This walkthrough follows a small helical protein, a minibinder of 85 residues, as it is altered against an NlpC/P60 domain-containing protein from Alteribacter. Domains of this family are typically enzymes that cut peptides of the bacterial cell wall. Every structure and every verdict on binding here comes from computation; nothing has been measured in a laboratory.

Target sequence: MIHSNIIVSGHRQLGKPYVFNARPFQSQNFDCSSFIQFIFHENGINLPRSSRSQYLACSEIGSYKPGDLLFFTTSRRNNNRGISKIGHVALYIGNGKILHTCRPGNEVTVSKLKGRWKKRFLAARRPPHL
Starting design: MSIDEFIAYNAKKANIDPGLYYNVSKIVVENYEKLKKPKELKKMVKKLHKKYGKKYGLTEDSVDDLLDLIIDKYEYYLEKEKKKQ

Structure prediction before any mutation:
């Protein structure tokens, strides 16, 4: 299953450092959207560079499953409208867990969809695939 | 820790050019209340992209994300300073 391969690709990046505006298509470091871009690219799916553009490249869905992308706001962006509310993107890996990296000083990690992540959640979207 | 020391620490931790990080951080500190308004934030993104975009290889999206990061760090700094009082 292609979404299982994407999740495997994502797990290989655990511990890689967060770098602001990380260069795309390399695996030494990531920002939130370059991490997503990288793991999908490894599996033949080309997503755009920014989280906001990634949202636009994905399809609307009613409920999400492993392999879908979850999009989040920040406190500052919450008063924005439309895609400008989006400040973060993560891969849903099932069982209420997301695989992602956010903020300098952190690394690619697994977080539970609770607390701040549940409050900041905006939407789930389905990536294009074959 | 002073605001300048906090900025320098976070620039190093984020692996961002210290000049870029410092200059944008000062603008955020000086305009903090104004930047809570979405229209003002959008204007600032365009202004900073015009000023720093070519030099540092930034798009409007990456400038927007830089402001979000720096505002978040400044808010953290303000909370820590409040607790020390």
């Amino acid at each position: 299953m292609i979404h299982s391969n994407i999740i495997v690709s994502g797990h290989r990046q655990l511990g890689k450092p967060y770098v602001f505006n990380a260069r795309p298509f390399q695996s030494q470091n990531f920002d939130c959207s370059s991490f997503i871009q990288f793991i999908f690219h490894e599996n033949g799916i080309n997503l755009p560079r920014s989280s906001r553009s990634q949202y636009l490249a994905c399809s609307e869905i009613g409920s999400y499953k492993p392999g879908d992308l979850l999009f989040f706001t920040t406190s500052r962006r919450n008063n924005n409208r439309g895609i400008s509310k989006i400040g973060h993107v993560a891969l849903y890996i099932g069982n209420g867990k997301i695989l992602h990296t956010c903020r300098p000083g952190n690394e690619v990690t697994v977080s539970k969809l609770k607390g701040r992540w549940k409050k900041r959640f905006l939407a789930a979207r389905r990536p294009p695939h074959l | 820790m002073s605001i300048d020391e906090f900025i320098a620490y976070n620039a190093k931790k984020a692996n961002i050019d210290p000049g870029l990080y410092y200059n944008v951080s000062k603008i955020v500190v000086e305009n903090y209340e104004k930047l809570k308004k979405p229209k003002e934030l959008k204007k600032m993104v365009k202004k900073l992209h015009k000023k720093y975009g070519k030099k540092y290889g930034l798009t409007e999206d990456s400038v927007d994300d830089l402001l979000d990061l720096i505002i978040d760090k400044y808010e953290y700094y303000l909370e820590k300073e409040k607790k020390k009082q």

The starting design leans mainly on its helix 4. There, Asp61, Asp64, Asp65 and Asp68 face a basic patch on the target, forming salt bridges among Arg52, Arg76 and Arg77. Leu66 packs on the target's Phe20, as does Ile16 from a binder loop. Ala14 and Leu69 rest on the target's Pro104, while Leu41 and Ile71 pack on its Arg76. Each mutant below is built on the best design so far, the current lead, and replaces it only if predicted to be better.

What happens with N15D, in the loop before Ile16? Asn15 makes only slight contact with the target's Val19, and the substitution swaps its neutral amide for a negative charge.

Prediction: the mutant binds about as well as the starting design, which remains the current lead. Asp15 still only grazes Val19, and Leu69 shifts from the target's Pro104 to its Arg103. A likely reason is that the new charge finds no partner here.

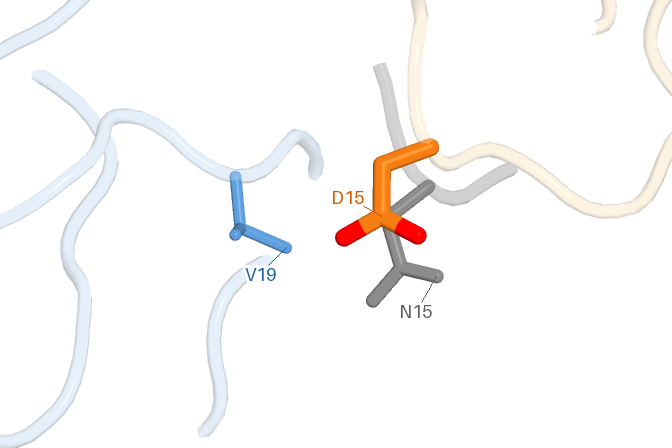
Close-up of N15D, with the old side chain gray, the new one orange and the target's Val19 blue. These views use one predicted model apiece and draw its polar contacts as dashes; the text follows the consensus of the predictions, so the two can differ.

Can helix 4 take L66R? Leu66 packs on the target's Phe20, and the substitution puts a long, positively charged side chain in its place.

Prediction: the mutant is less likely to bind, by the model, and the lead stays unchanged. No reliable placement emerges for it, so there are no new contacts to read. Perhaps a charge is a poor replacement for a greasy side chain against an aromatic ring.

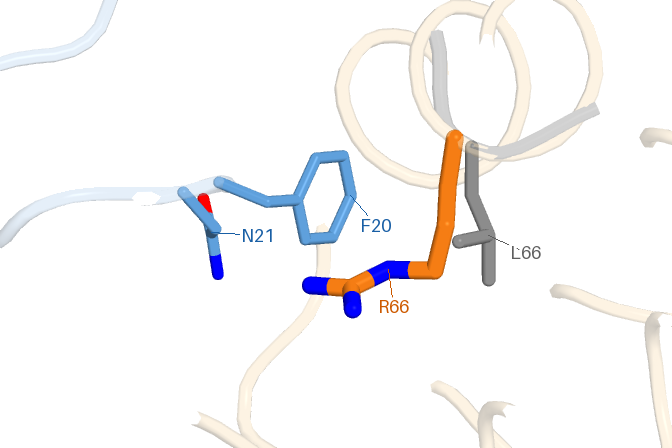
Close-up of L66R, laid onto the earlier design's pose, with the target's Phe20 and Asn21.

What does I71L do? Ile71, further along helix 4, packs on the target's Arg76, and leucine is an equally greasy side chain with a different branching.

Prediction: no real change in binding, so Ile71 stays. Leu71 packs on the same arginine, and the near-identical size and character of the two residues probably explain the tie.

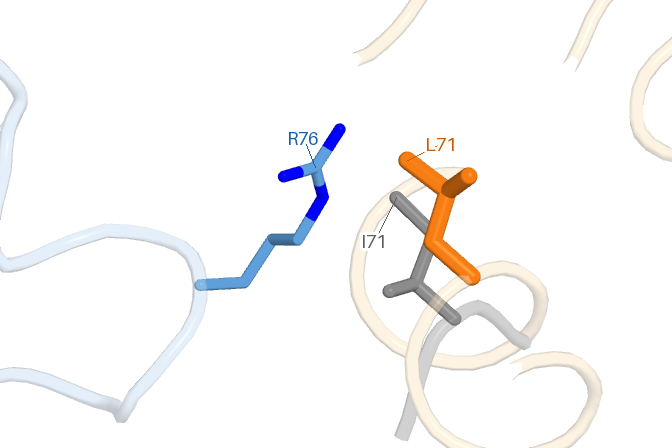
Close-up of I71L beside the target's Arg76.

Would a fresh negative charge help, as in L67E? Leu67 on helix 4 only brushes the target's Arg76.

Prediction: the mutant is about as likely to bind as the current lead, by the model, and is not carried forward. Glu67 does pack on Arg76 and forms a salt bridge with it. But the whole pose shifts, and Asp61 and Asp64 lose their salt bridges with the target's Arg52 and Arg76 respectively. The likely reading is that one charge pair is traded for others.

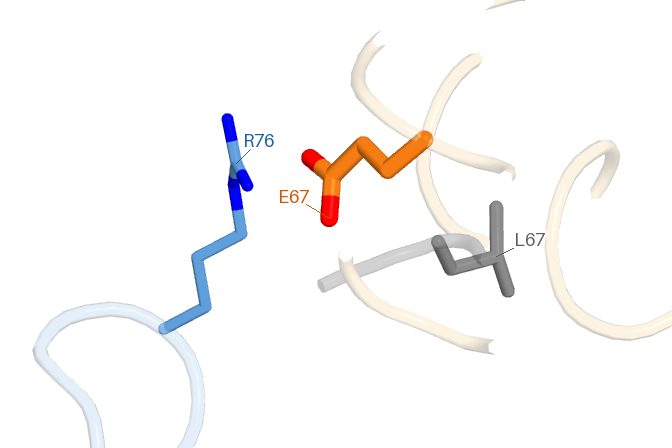
Close-up of L67E beside the target's Arg76.

And if an acid is removed, as in D64Y? Asp64 on helix 4 forms salt bridges with the target's Arg76 and Arg77; tyrosine is larger, aromatic and uncharged.

Prediction: binding comes out level, and Asp64 is kept. Tyr64 hydrogen-bonds to the backbone of the target's Arg76 and to Asn80, and packs on Arg77. Meanwhile Asp61 gains a salt bridge with Arg77. These contacts may make up for the missing charge.

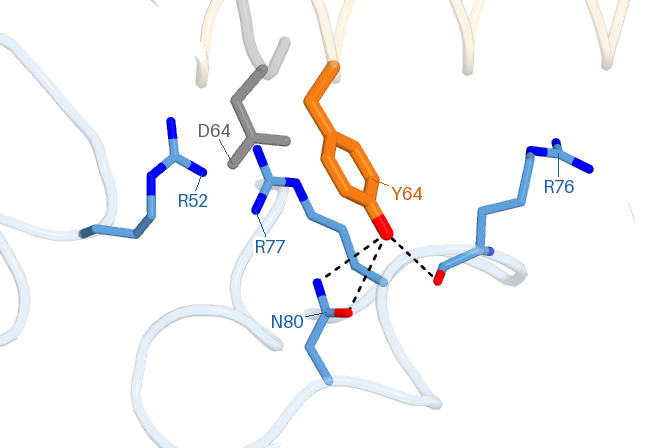
Close-up of D64Y with the target's Arg52, Arg76, Arg77 and Asn80.

What about S62N? Ser62 on helix 4 has only faint contact with the target's Phe20 and Asn21, and asparagine is a larger polar residue.

Prediction: the mutant is predicted to bind more weakly, so Ser62 remains. The model settles on no dependable pose, and the contacts cannot say why. One possibility is that a bulkier polar group sits badly beside Phe20.

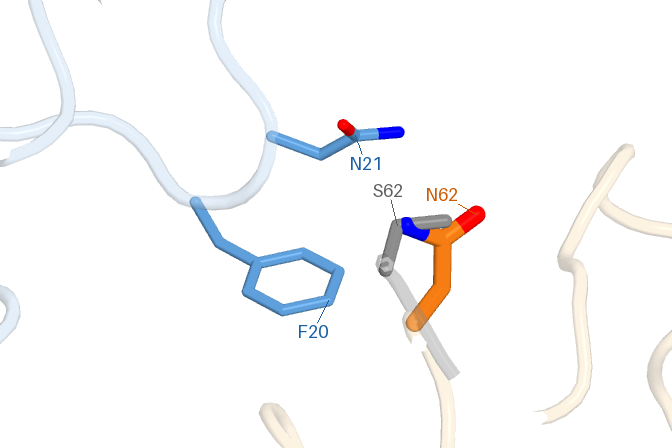
Close-up of S62N near the target's Phe20 and Asn21.

Does position 66 accept L66K? As before, Leu66 packs on the target's Phe20; lysine is long and positively charged, but slimmer at its tip than arginine.

Prediction: the mutant is less likely to bind, by the model, and Leu66 stays. Again no trustworthy pose appears. Together with L66R, this suggests that a positive charge does not suit this greasy contact.

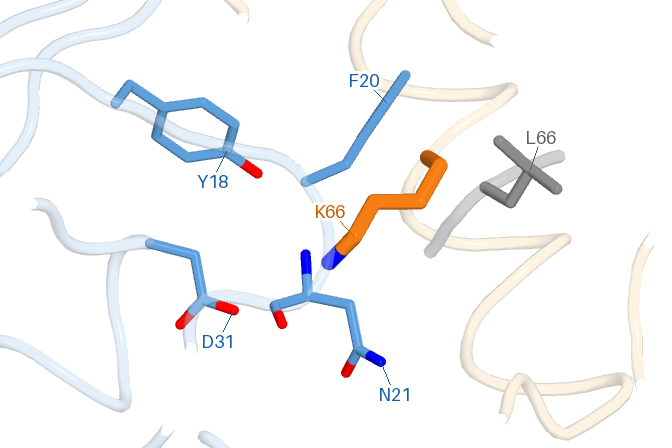
Close-up of L66K with the target's Tyr18, Phe20, Asn21 and Asp31.

Could a bigger aromatic do more, as in I16Y? Ile16 in the binder's loop packs on the target's Phe20.

Prediction: the mutant is predicted to bind about as tightly as the lead, which does not change. Tyr16 covers the target's Val19 as well as Phe20, and Leu69 now touches Phe20 and Arg103. The added contact earns no predicted gain, perhaps because isoleucine already meets the ring well enough.

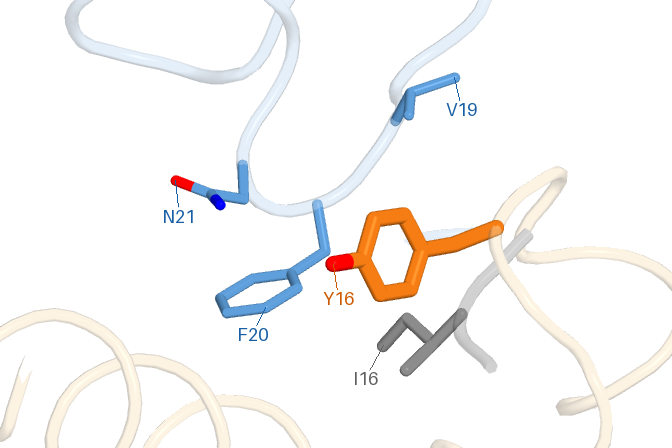
Close-up of I16Y with the target's Val19, Phe20 and Asn21.

What follows from L69D? Leu69 on helix 4 packs on the target's Pro104, and the substitution exchanges a greasy side chain for an acidic one.

Prediction: the mutant is predicted to bind far more tightly, and L69D is carried forward in a new current lead. Asp69 hydrogen-bonds to the target's Tyr18, packs on Phe20 and Arg103, and forms a salt bridge with Arg103. The pose shifts too, bringing Ala14 onto Phe20 and the backbone of Asn15 into hydrogen bonds with Phe20 and Asn21. The likely reason is an acid meeting a basic residue, though the shifted pose may contribute.

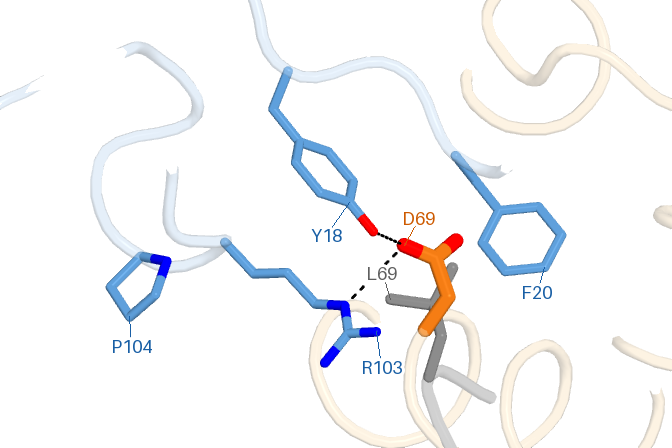
Close-up of L69D with the target's Tyr18, Phe20, Arg103 and Pro104.

Is the charge at position 72 needed, or will D72Q do? In this lead, Asp72 on helix 4 forms salt bridges with the target's Arg76 and Arg103 and packs on the latter.

Prediction: the mutant is about equally likely to bind, by the model, and Asp72 stays. Gln72 keeps the packing on Arg103 but loses both salt bridges. Other acids nearby, such as Asp68, may satisfy the arginines well enough.

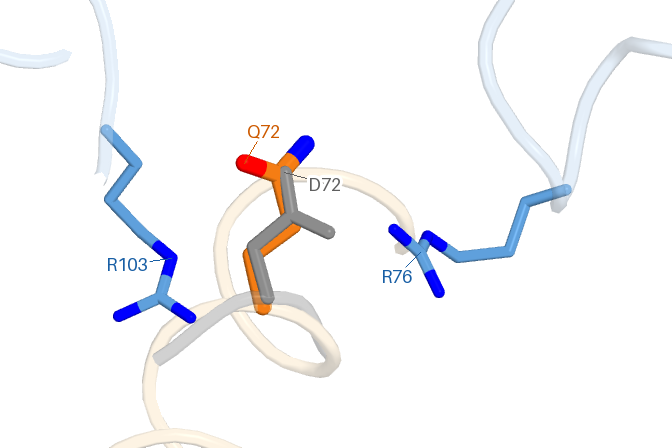
Close-up of D72Q with the target's Arg76 and Arg103.

Now that the pose has moved, how does N15D fare? Asn15 packs on the target's Asn21 and its side chain hydrogen-bonds to that residue's backbone, while its own backbone bonds to Phe20 and Asn21.

Prediction: the mutant is predicted to bind far more weakly, and Asn15 is retained. Asp15 keeps the backbone bonds and gains a salt bridge with the target's Arg23, but its side chain gives up Asn21. The new charge pair seemingly does not repay the loss of the amide's contacts.

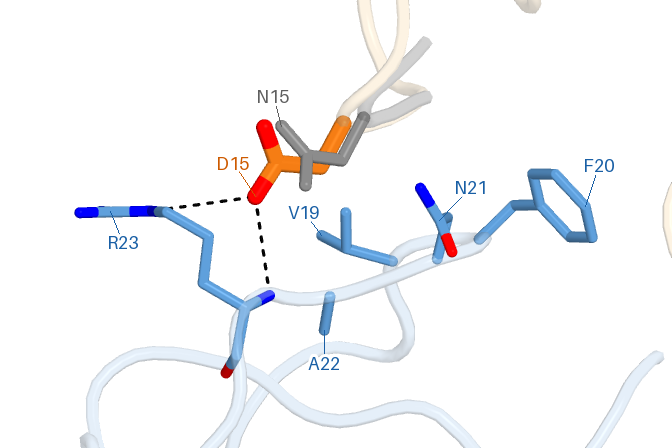
Close-up of N15D with the target's Val19, Phe20, Asn21, Ala22 and Arg23.

What does A14P bring to the same loop? Ala14 packs on the target's Phe20, and proline adds a ring that stiffens the backbone.

Prediction: the mutant is far less likely to bind, by the model, so Ala14 stays. Pro14 still packs on Phe20, while Asp61 loses its packing on the target's Arg52. The contacts hardly account for so large a drop; the stiffer backbone may be at fault.

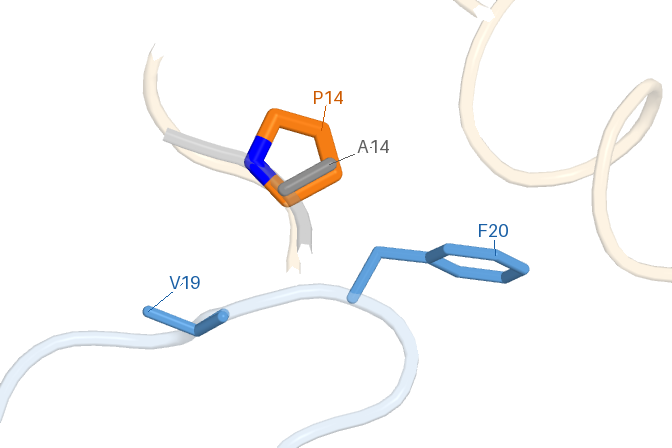
Close-up of A14P with the target's Val19 and Phe20.

And S62F? Ser62 on helix 4 has no steady contact with the target in the current lead, and phenylalanine is large, aromatic and greasy.

Prediction: the mutant is predicted to bind far more tightly, and S62F joins L69D in the new current lead. Phe62 packs on the target's Phe20 and Asn21. A small polar residue gives way to a broad greasy surface beside an aromatic ring, which probably explains the gain.

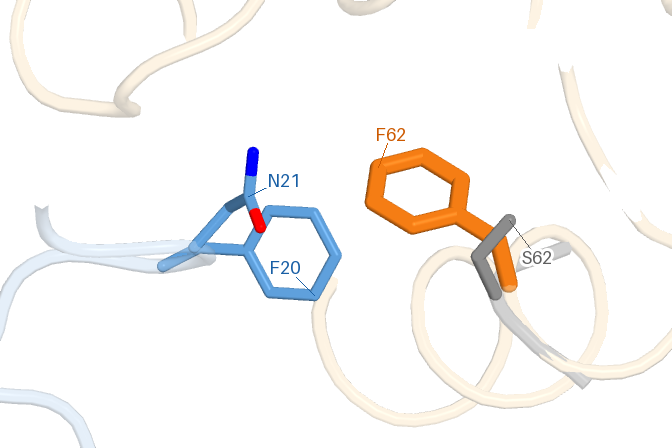
Close-up of S62F with the target's Phe20 and Asn21.

With Phe62 in place, does N15D look different? Asn15 still packs on the target's Asn21 and hydrogen-bonds to its backbone, and its own backbone bonds are unchanged.

Prediction: the mutant is predicted to bind more weakly, and the lead keeps Asn15. Asp15 again holds the backbone bonds and pairs with the target's Arg23, but its side chain no longer engages Asn21. The same inference fits: the amide is worth more here than the charge.

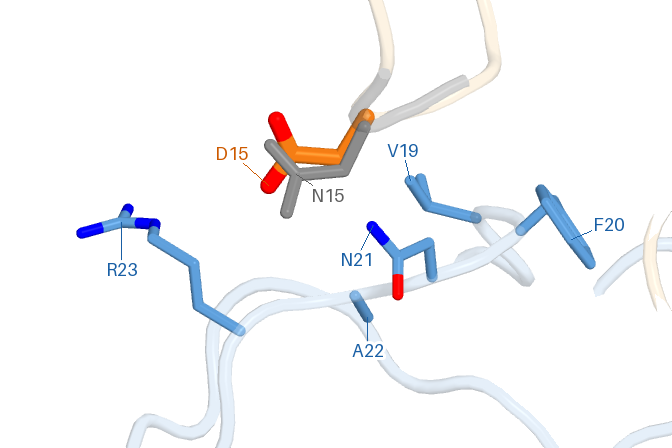
Close-up of N15D in the newer lead, with the target's Val19, Phe20, Asn21, Ala22 and Arg23.

Does A14P also read differently on this lead? Ala14 packs on the target's Phe20, as before.

Prediction: binding is again far less likely, by the model, and Ala14 remains. Pro14 makes the same contact with Phe20, so the contacts leave the drop unexplained. Backbone stiffness is still only a plausible guess.

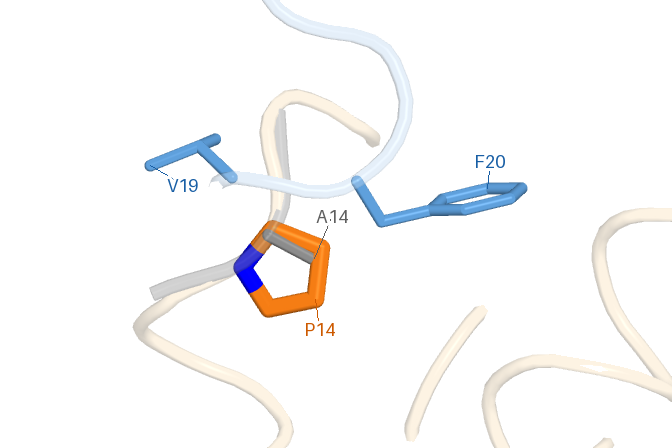
Close-up of A14P in the newer lead, with the target's Val19 and Phe20.

Can D64Q stand in for the acid? Asp64 packs on the target's Arg77, forms a salt bridge with it and hydrogen-bonds to Asn80.

Prediction: the mutant binds about as well as the lead, which is left as it is. Gln64 keeps the packing and the bond to Asn80, and adds one to the backbone of Arg76. Elsewhere, Asp68 loses its hydrogen bond to the target's Thr74. The new polar contact may offset the lost charge.

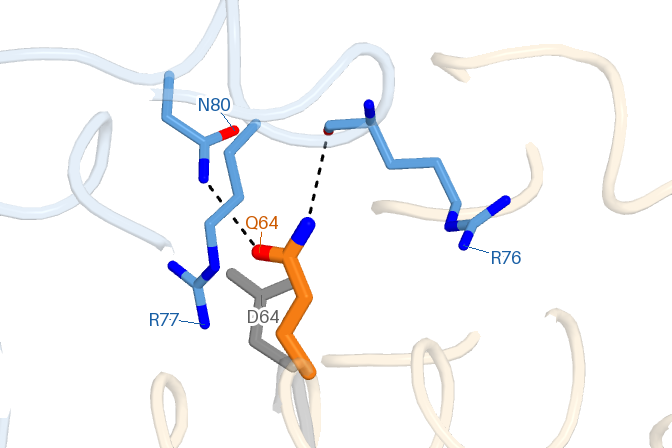
Close-up of D64Q with the target's Arg76, Arg77 and Asn80.

What does a single hydroxyl do in F62Y? Phe62 packs on the target's Phe20 and Asn21, and tyrosine keeps the ring.

Prediction: the mutant is predicted to bind far more weakly, so Phe62 stays. Tyr62 preserves both packing contacts and even adds a hydrogen bond to Asn21, so the contacts alone do not explain the fall. The added polarity may be costly in this greasy spot.

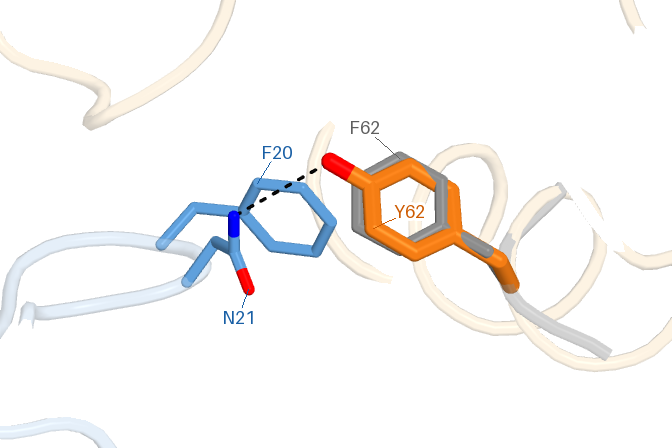
Close-up of F62Y with the target's Phe20 and Asn21.

Finally, does a longer acid work at position 68, as in D68E? Asp68 on helix 4 hydrogen-bonds to the target's Thr74, packs on Thr74 and Arg76, and forms salt bridges with Arg76 and Arg77.

Prediction: the mutant is less likely to bind, by the model, and Asp68 is kept. Glu68 retains Thr74 but moves its salt bridge to the target's Arg103, and Asp69 loses its hydrogen bond to Tyr18. The extra length probably carries the charge past its better partners.

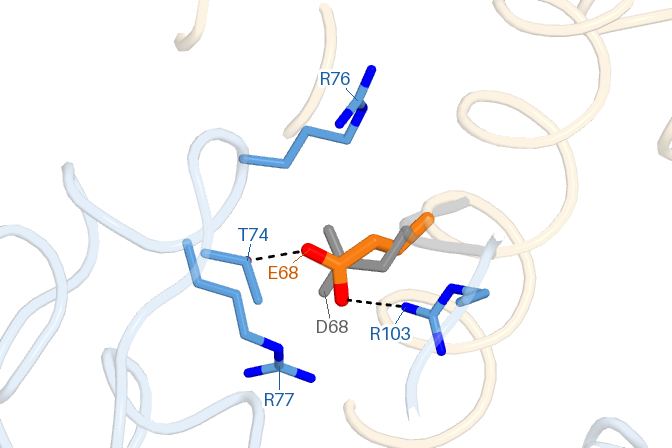
Close-up of D68E with the target's Thr74, Arg76, Arg77 and Arg103.

The overall best is therefore the starting design with L69D + S62F, predicted to bind far more tightly than the start.

Final design: MSIDEFIAYNAKKANIDPGLYYNVSKIVVENYEKLKKPKELKKMVKKLHKKYGKKYGLTEDFVDDLLDDIIDKYEYYLEKEKKKQ

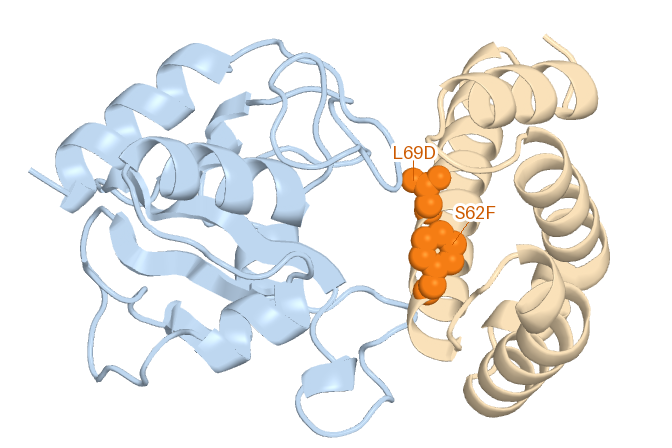
The whole final complex, with the target pale blue, the binder pale orange and the side chains that differ from the start shown as orange spheres.

What does this target want from a binder? The predictions favor a greasy center around the target's Phe20, flanked by acids for its arginines. At position 66, keep leucine and avoid lysine or arginine. At 62, phenylalanine is favored, while serine, asparagine and tyrosine all fare worse. At 69, aspartate beats leucine, although a shifted pose accompanies that gain. At 68, aspartate is preferred to glutamate: the length of an acid matters, not just its charge.

Not every charge counts equally. Positions 64 and 72 tolerate neutral replacements, and a new acid at 67 brings no benefit. In the loop, keep alanine at 14 rather than proline, and asparagine at 15 once it engages the target's Asn21. Position 16 accepts isoleucine or tyrosine, and 71 isoleucine or leucine. Asp61 and Asp65 also reach the target's arginines, but no substitution tests them, so their importance remains an open question.